The target is the ribonuclease VapC from an unclassified Sulfurimonas: MALLIDTCIIIDYLRGNSKIDLSKEEILINPVVELEILQGVRNKREQKDALRLMESFGHLEYSTQCFNLAKILILRYSLSHSLKLPDALIAASCLIYDLPLWTYNTKDFAYIEGMRIYQEGNDDGK

The starting nanobody, numbered sequentially along its chain rather than by an antibody scheme: QVQLVESGGGLVQAEGSLRLSCLVSGDVEYVIFMGWYRQAPGKQREFVARIVSGDVANYADSVRGRFTISKDNSKKTLYLQMGSLQPEDTAVYYCRLNGLDDYWGQGTQVTVSS

Here is the predicted structure of the unmutated complex.
Amino acid sequence: MALLIDTCIIIDYLRGNSKIDLSKEEILINPVVELEILQGVRNKREQKDALRLMESFGHLEYSTQCFNLAKILILRYSLSHSLKLPDALIAASCLIYDLPLWTYNTKDFAYIEGMRIYQEGNDDGK
Amino acid sequence: QVQLVESGGGLVQAEGSLRLSCLVSGDVEYVIFMGWYRQAPGKQREFVARIVSGDVANYADSVRGRFTISKDNSKKTLYLQMGSLQPEDTAVYYCRLNGLDDYWGQGTQVTVSS
């Protein structure tokens, strides 16, 4: 299954969380997530590791349609739900490309109608 | 000022087809999506299909492969082509526009007899 992955998951993975399995799914990022990952690294070793890791991901273009939709999302949700610019840009990609989002910050996206949140390790296990 | 008016509902036998239309009037700006929801007797309103800005269609799992959403911008009309209809598709179908505000139509009844 293809999914867009949020920055927080990748940073947690880079810092040694071995319970995150990036090989189970087709991982996509957009330019916003890519830049946030690079901004979030703590040192040059982490930066090198992040660059290498992201070579294995699919990289979505950020189209004018995505920017226009992000503007509408901000108009709709910024005052009511404090929707922030990076989250609007990520949500717009999810809606335009029809992708679920993998994020720890589900409350930052759940109020956006049409968003699908990926649930890792679907709990139908016993 | 935006108004949504559904049409095309009716009685149809199982395995039949219907096409719903939703005429949009008024000045429409800043649309996130347009779509169809339905409400069966005694149940909550549920999502059926939507077209997101940028013309991407999403469907509920229960209708995927049987229903097709489309729009004609020149006619300001949203369509839902419903095929392989089953009794469980019986509901009032509502047109929805999600944008800066939320707009709903009055609904159109679809009844699928066995």

All structures and outcomes here come from a structural model, so they are likely but untested predictions.

## Design 1: CDR positions 33, 53 and 102

The changes F33V, S53G and D102S together are predicted to weaken binding severely. In the parent sequence, F33 lies against the target's E113, S53 grazes its L69 and I96, and D102 forms a salt bridge with its R76. Removing the ring and the charge could both matter, but the new complex is too uncertain to interpret. The starting sequence stays.

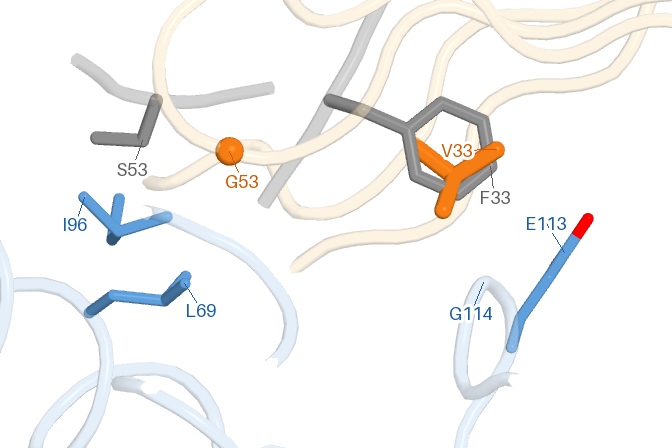
S53G and F33V near target L69, I96, E113 and G114, with old side chains gray, new ones orange and target residues blue. In every panel, a dashed line is a polar contact in that particular model; the description keeps to bonds found in a majority of the models.

## Design 2: CDR2 and CDR3

Predicted affinity increases with V56T, N58R and N98L. In CDR2, threonine keeps valine's packing on target I96 and adds a hydrogen bond to its backbone. R58 replaces a hydrogen bond to target D98 with a salt bridge and packing, though it also lies against the like-charged target R116. In CDR3, L98 rests on target R76 and E113, which asparagine hardly reached.

Nearby, the binder's R50 and L100 gain hydrogen bonds involving backbone atoms, to target G114 and R76 respectively. These gains appear to outweigh losing the D102 salt bridge and a hydrogen bond from framework Y37 to target E113. All three changes enter the parent sequence.

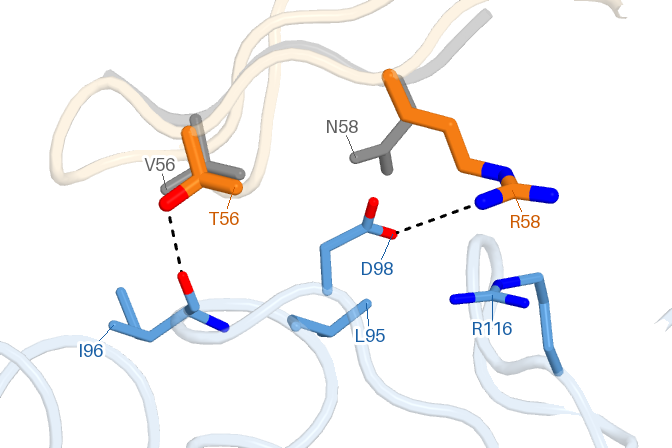
V56T and N58R beside target L95, I96, D98 and R116.

## Design 3: positions 58 and 100

R58S with L100W is disfavored by the calculation. Serine still hydrogen-bonds to target D98 but gives up the salt bridge and packing, and the binder's R50 loses hold of target G114. In CDR3, tryptophan merely repeats leucine's contacts with target L75 and R76, so the lost arginine is the likelier cause.

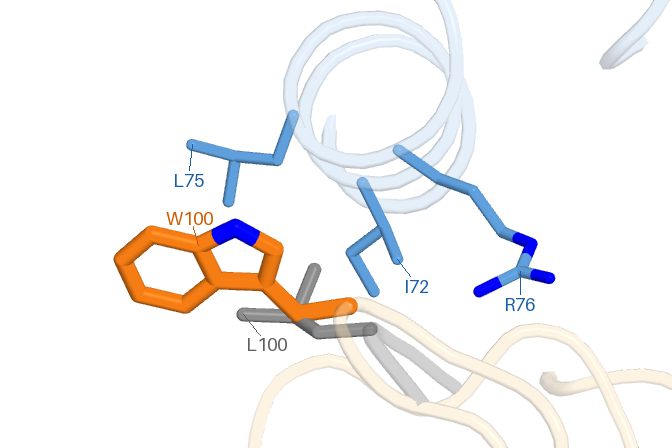
L100W with target I72, L75 and R76.

## Design 4: two CDR2 positions

S53Y and A57I are predicted to strengthen binding. Where serine only brushed target I96, tyrosine lies along a target helix, covering Q65, N68, L69 and I72 and hydrogen-bonding to N68. A ring with a polar tip suits this partly greasy, partly polar surface. I57, like alanine, scarcely reaches target D98, so the tyrosine probably supplies the gain. Both are carried forward.

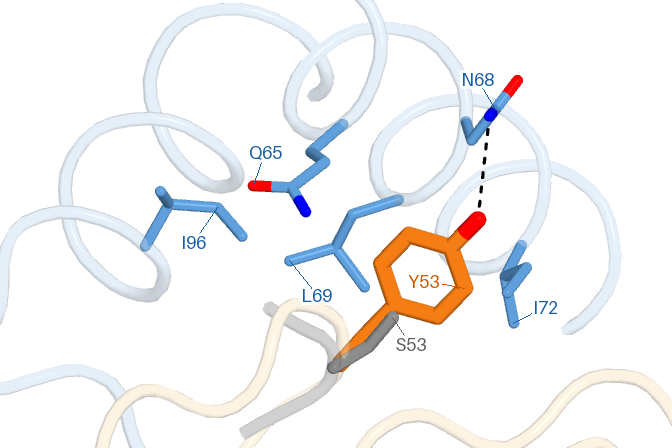
S53Y among target Q65, N68, L69, I72 and I96.

## Design 5: CDR1 and CDR3

The combination Y30N, G99T and D101E is predicted to be tolerated, leaving affinity about the same. In CDR1, N30 keeps tyrosine's contact with target I72 but loses L75. Position 99 bonds to target R76 through its backbone, which threonine does too, and position 101 stays marginal. The parent sequence is unchanged.

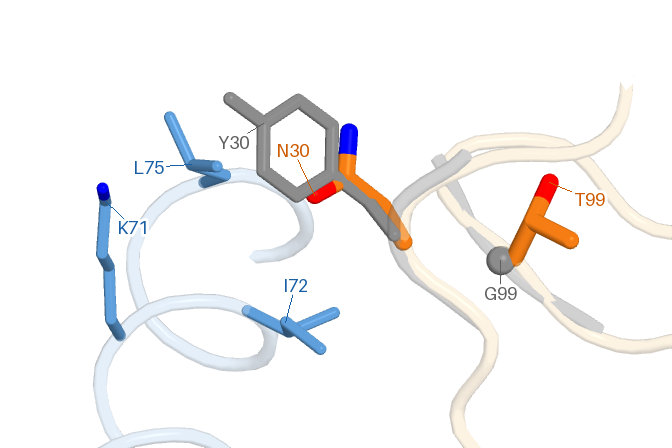
Y30N and G99T, shown with target K71, I72 and L75.

## Design 6: CDR1 and CDR2

The calculation favors Y30N when combined with M34I and D55G. Again N30 touches only target I72, while positions 34 and 55 make no lasting target contact before or after. The contacts do not explain the gain, which might come from the nanobody's internal packing or loop shape. This becomes the parent sequence.

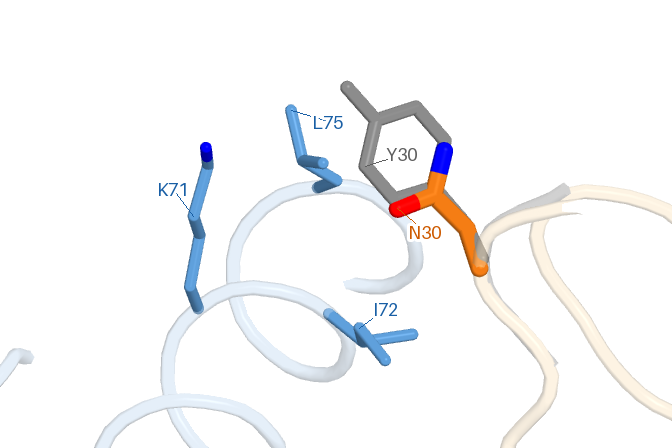
Y30N next to target K71, I72 and L75.

## Design 7: one change in each CDR

With F33W, G54L and D101N, predicted affinity decreases sharply. W33 still packs on target E113 and even adds a hydrogen bond to its backbone. L54 loses glycine's slight contact with target Q65, and N101 remains at the fringe of target R76. Little here accounts for so large a drop, though the added bulk may strain the loops.

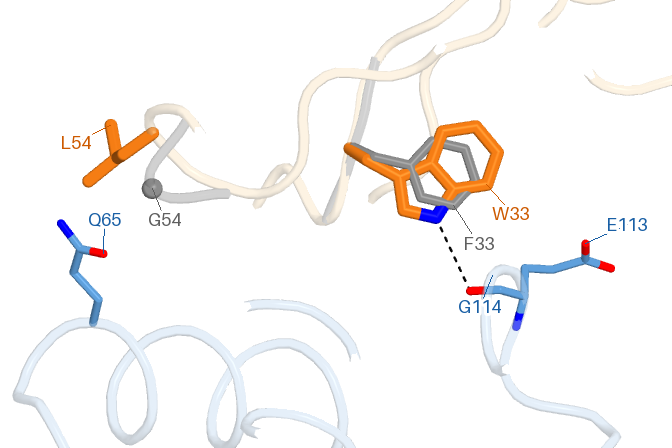
F33W and G54L with target Q65, E113 and G114.

## Design 8: positions 33, 96 and 101

F33N, R96N and D101E are predicted to be highly damaging. Two grips on target E113 go at once: the packing of F33 and the salt bridge from R96 in CDR3. Neither short, neutral asparagine replaces them. E101 gains a backbone hydrogen bond to target R76, but L100 loses its own, and R58 stops packing on target D98.

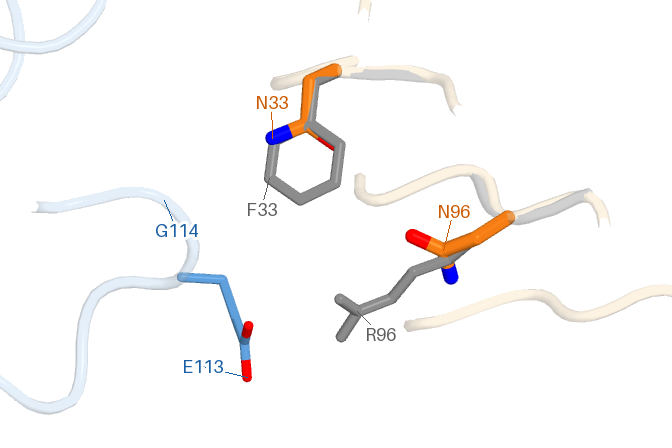
F33N and R96N near target E113 and G114.

## Design 9: positions 32, 57 and 100

The calculation strongly disfavors I32L, I57K and L100I. In CDR1, I32 nestles among target L69, I72, L73 and R76, whereas leucine reaches only L69 and L73, suggesting that branching matters in this hydrophobic patch. K57 makes no stable contact, and I100 keeps leucine's contacts. The binder's N30 shifts from target I72 to L75, while T56 and R58 lose packing, so the disturbance is widespread.

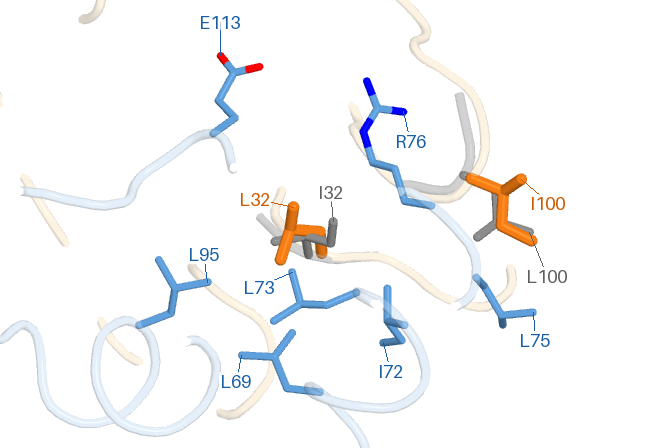
I32L and L100I with target L69, I72, L73, L75, R76, L95 and E113.

## Design 10: positions 30, 54 and 96

N30T, G54A and R96L are predicted to weaken binding. T30 still meets target I72 and A54 gains packing on target Q65, but L96 cannot pair with the charge of target E113. The binder's Y37 and D102 recover their original bonds while L100 loses its backbone bond, an exchange that apparently cannot make up for the arginine.

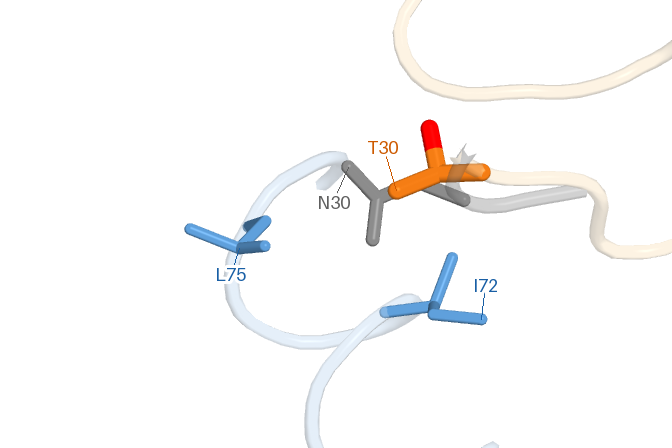
N30T beside target I72 and L75.

## Design 11: three CDR3 positions

Predicted affinity decreases with R96V, L98F and G99K. F98 covers target R76 and E113 as leucine did, and K99 preserves the backbone bond to R76. The clear loss is again the salt bridge to E113, and again the Y37 and D102 bonds return without rescuing the design.

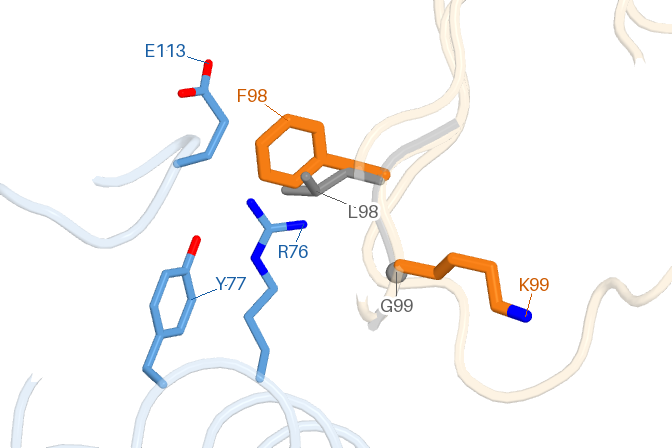
L98F and G99K with target R76, Y77 and E113.

## Design 12: positions 53 and 58

Y53I with R58K is predicted to weaken binding greatly. Isoleucine retains only target L69 from tyrosine's broad footprint and cannot hydrogen-bond to N68. Lysine keeps the salt bridge to target D98 and the nearby like charge of target R116, but loses arginine's packing on both. Greasiness at 53 and charge at 58 seem insufficient without the right shapes.

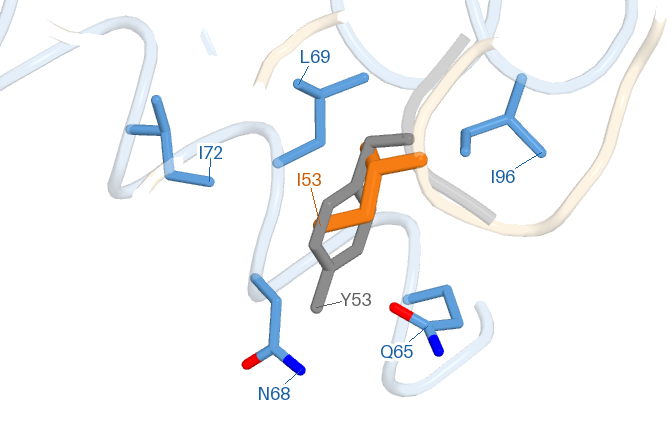
Y53I facing target Q65, N68, L69, I72 and I96.

## Design 13: positions 53 and 99

The pair Y53P and G99T is disfavored by the calculation. Proline gives up tyrosine's helix contacts and settles on target I96, as does the binder's V52. T99 keeps its backbone bond to target R76 and was tolerated in design 5, which points to the missing tyrosine.

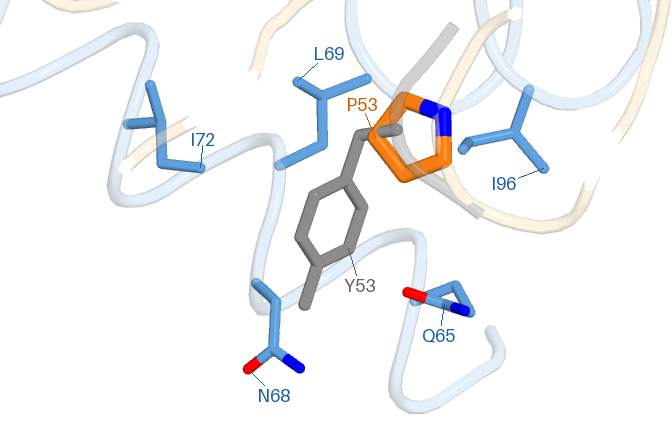
Y53P with target Q65, N68, L69, I72 and I96.

## Design 14: positions 31, 56 and 100

V31W, T56V and L100A are predicted to be damaging. Despite its size, W31 only skims target L69 and I72. V56 lacks the hydroxyl that bonded to the backbone of target I96 and packs on target D98 instead. A100 is too short for target L75, and the binder's Y53 slips off I72. Any of these losses could contribute.

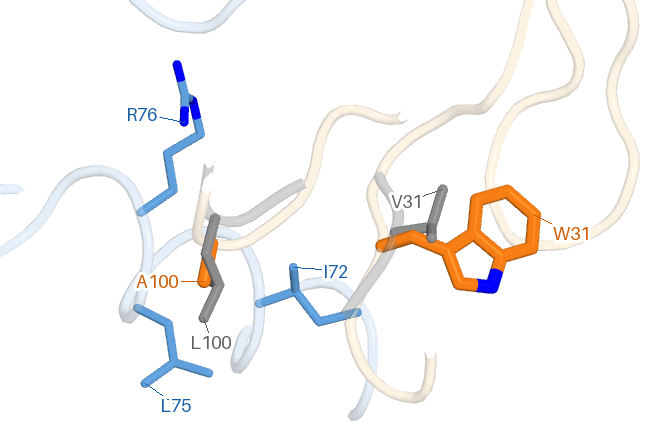
L100A and V31W near target I72, L75 and R76.

## Design 15: positions 98 and 100

L98T and L100P lower predicted affinity. The smaller T98 reaches target R76 but no longer E113. Proline still packs on target L75 but loses the backbone bond to R76, perhaps by constraining the loop. The Y37 and D102 bonds reappear, but the binder's R96 now sits near the like charge of R76, and T56 loses packing on target I96.

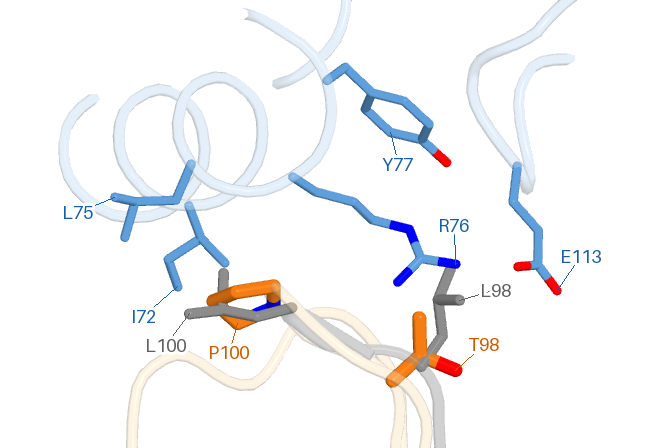
L100P and L98T with target I72, L75, R76, Y77 and E113.

## Design 16: CDR2 and CDR3

The calculation disfavors Y53M with L100R. Methionine follows tyrosine across target Q65, N68 and L69 but misses I72 and the hydrogen bond. R100 preserves leucine's contacts, yet adds positive charge beside target R76, which the binder's R96 also approaches. Both lost coverage and repulsion are plausible causes.

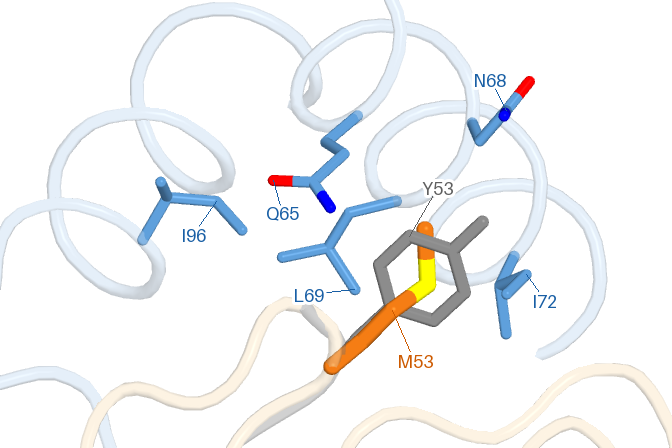
Y53M against target Q65, N68, L69, I72 and I96.

## Design 17: positions 57, 99 and 102

For I57V, G99H and D102S, predicted affinity decreases steeply. The contacts barely explain it: H99 keeps the backbone bond to target R76, positions 57 and 102 remain peripheral, and Y37 regains its bond to target E113. The binder's R96 again nears R76, so D102 may have been offsetting the local positive charge.

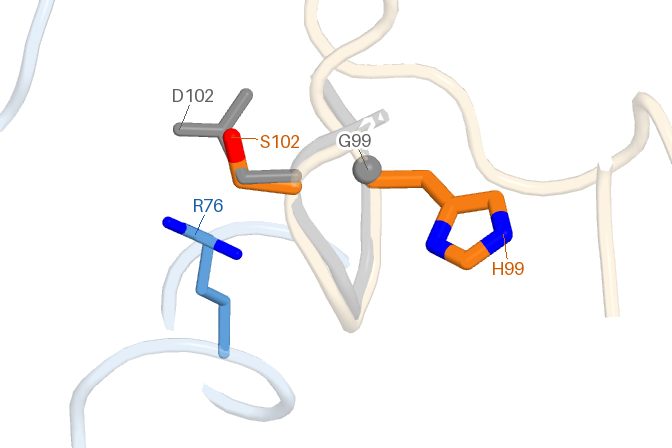
G99H and D102S beside target R76.

## The resulting nanobody

Design 6 is the best overall, with a confidently modelled interface and far stronger predicted binding than the start. It carries Y30N, M34I, S53Y, D55G, V56T, A57I, N58R and N98L.

Its sequence: QVQLVESGGGLVQAEGSLRLSCLVSGDVENVIFIGWYRQAPGKQREFVARIVYGGTIRYADSVRGRFTISKDNSKKTLYLQMGSLQPEDTAVYYCRLLGLDDYWGQGTQVTVSS

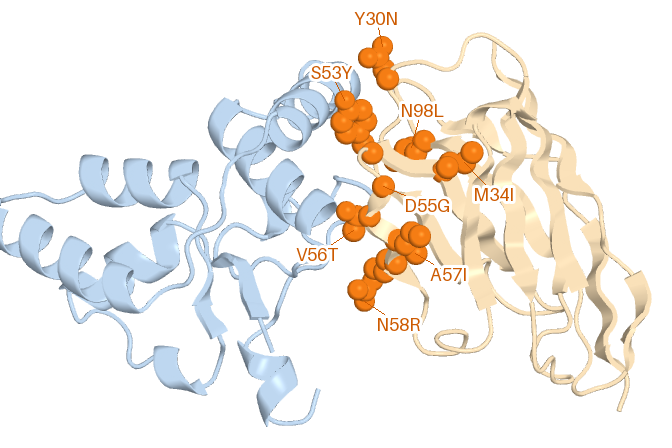
The whole final complex, with the target pale blue, the binder pale orange and side chains that differ from the start as orange spheres.

## What this target wants

Most changes were tested in groups, so individual roles are inferred. Along the target helix from Q65 to R76, the predictions favor isoleucine at binder position 32 and tyrosine at 53, whose ring spans the surface while its polar tip can hydrogen-bond. Position 30 can be small and polar. Near target L95 and I96, they favor retaining V52 and placing a small hydroxyl side chain at 56.

For the target's acidic residues, they favor arginines: binder 58 for target D98, and binder 96 for target E113, supported by F33 and L98. Around target L75 and R76, they favor leucine at 100 and intact backbone bonds from 99 and 100.

The predictions argue against removing either arginine, replacing Y53, resizing F33 or adding positive charge near target R76. D102 also seems worth keeping despite its slight contact, since both designs that replaced it are strongly disfavored.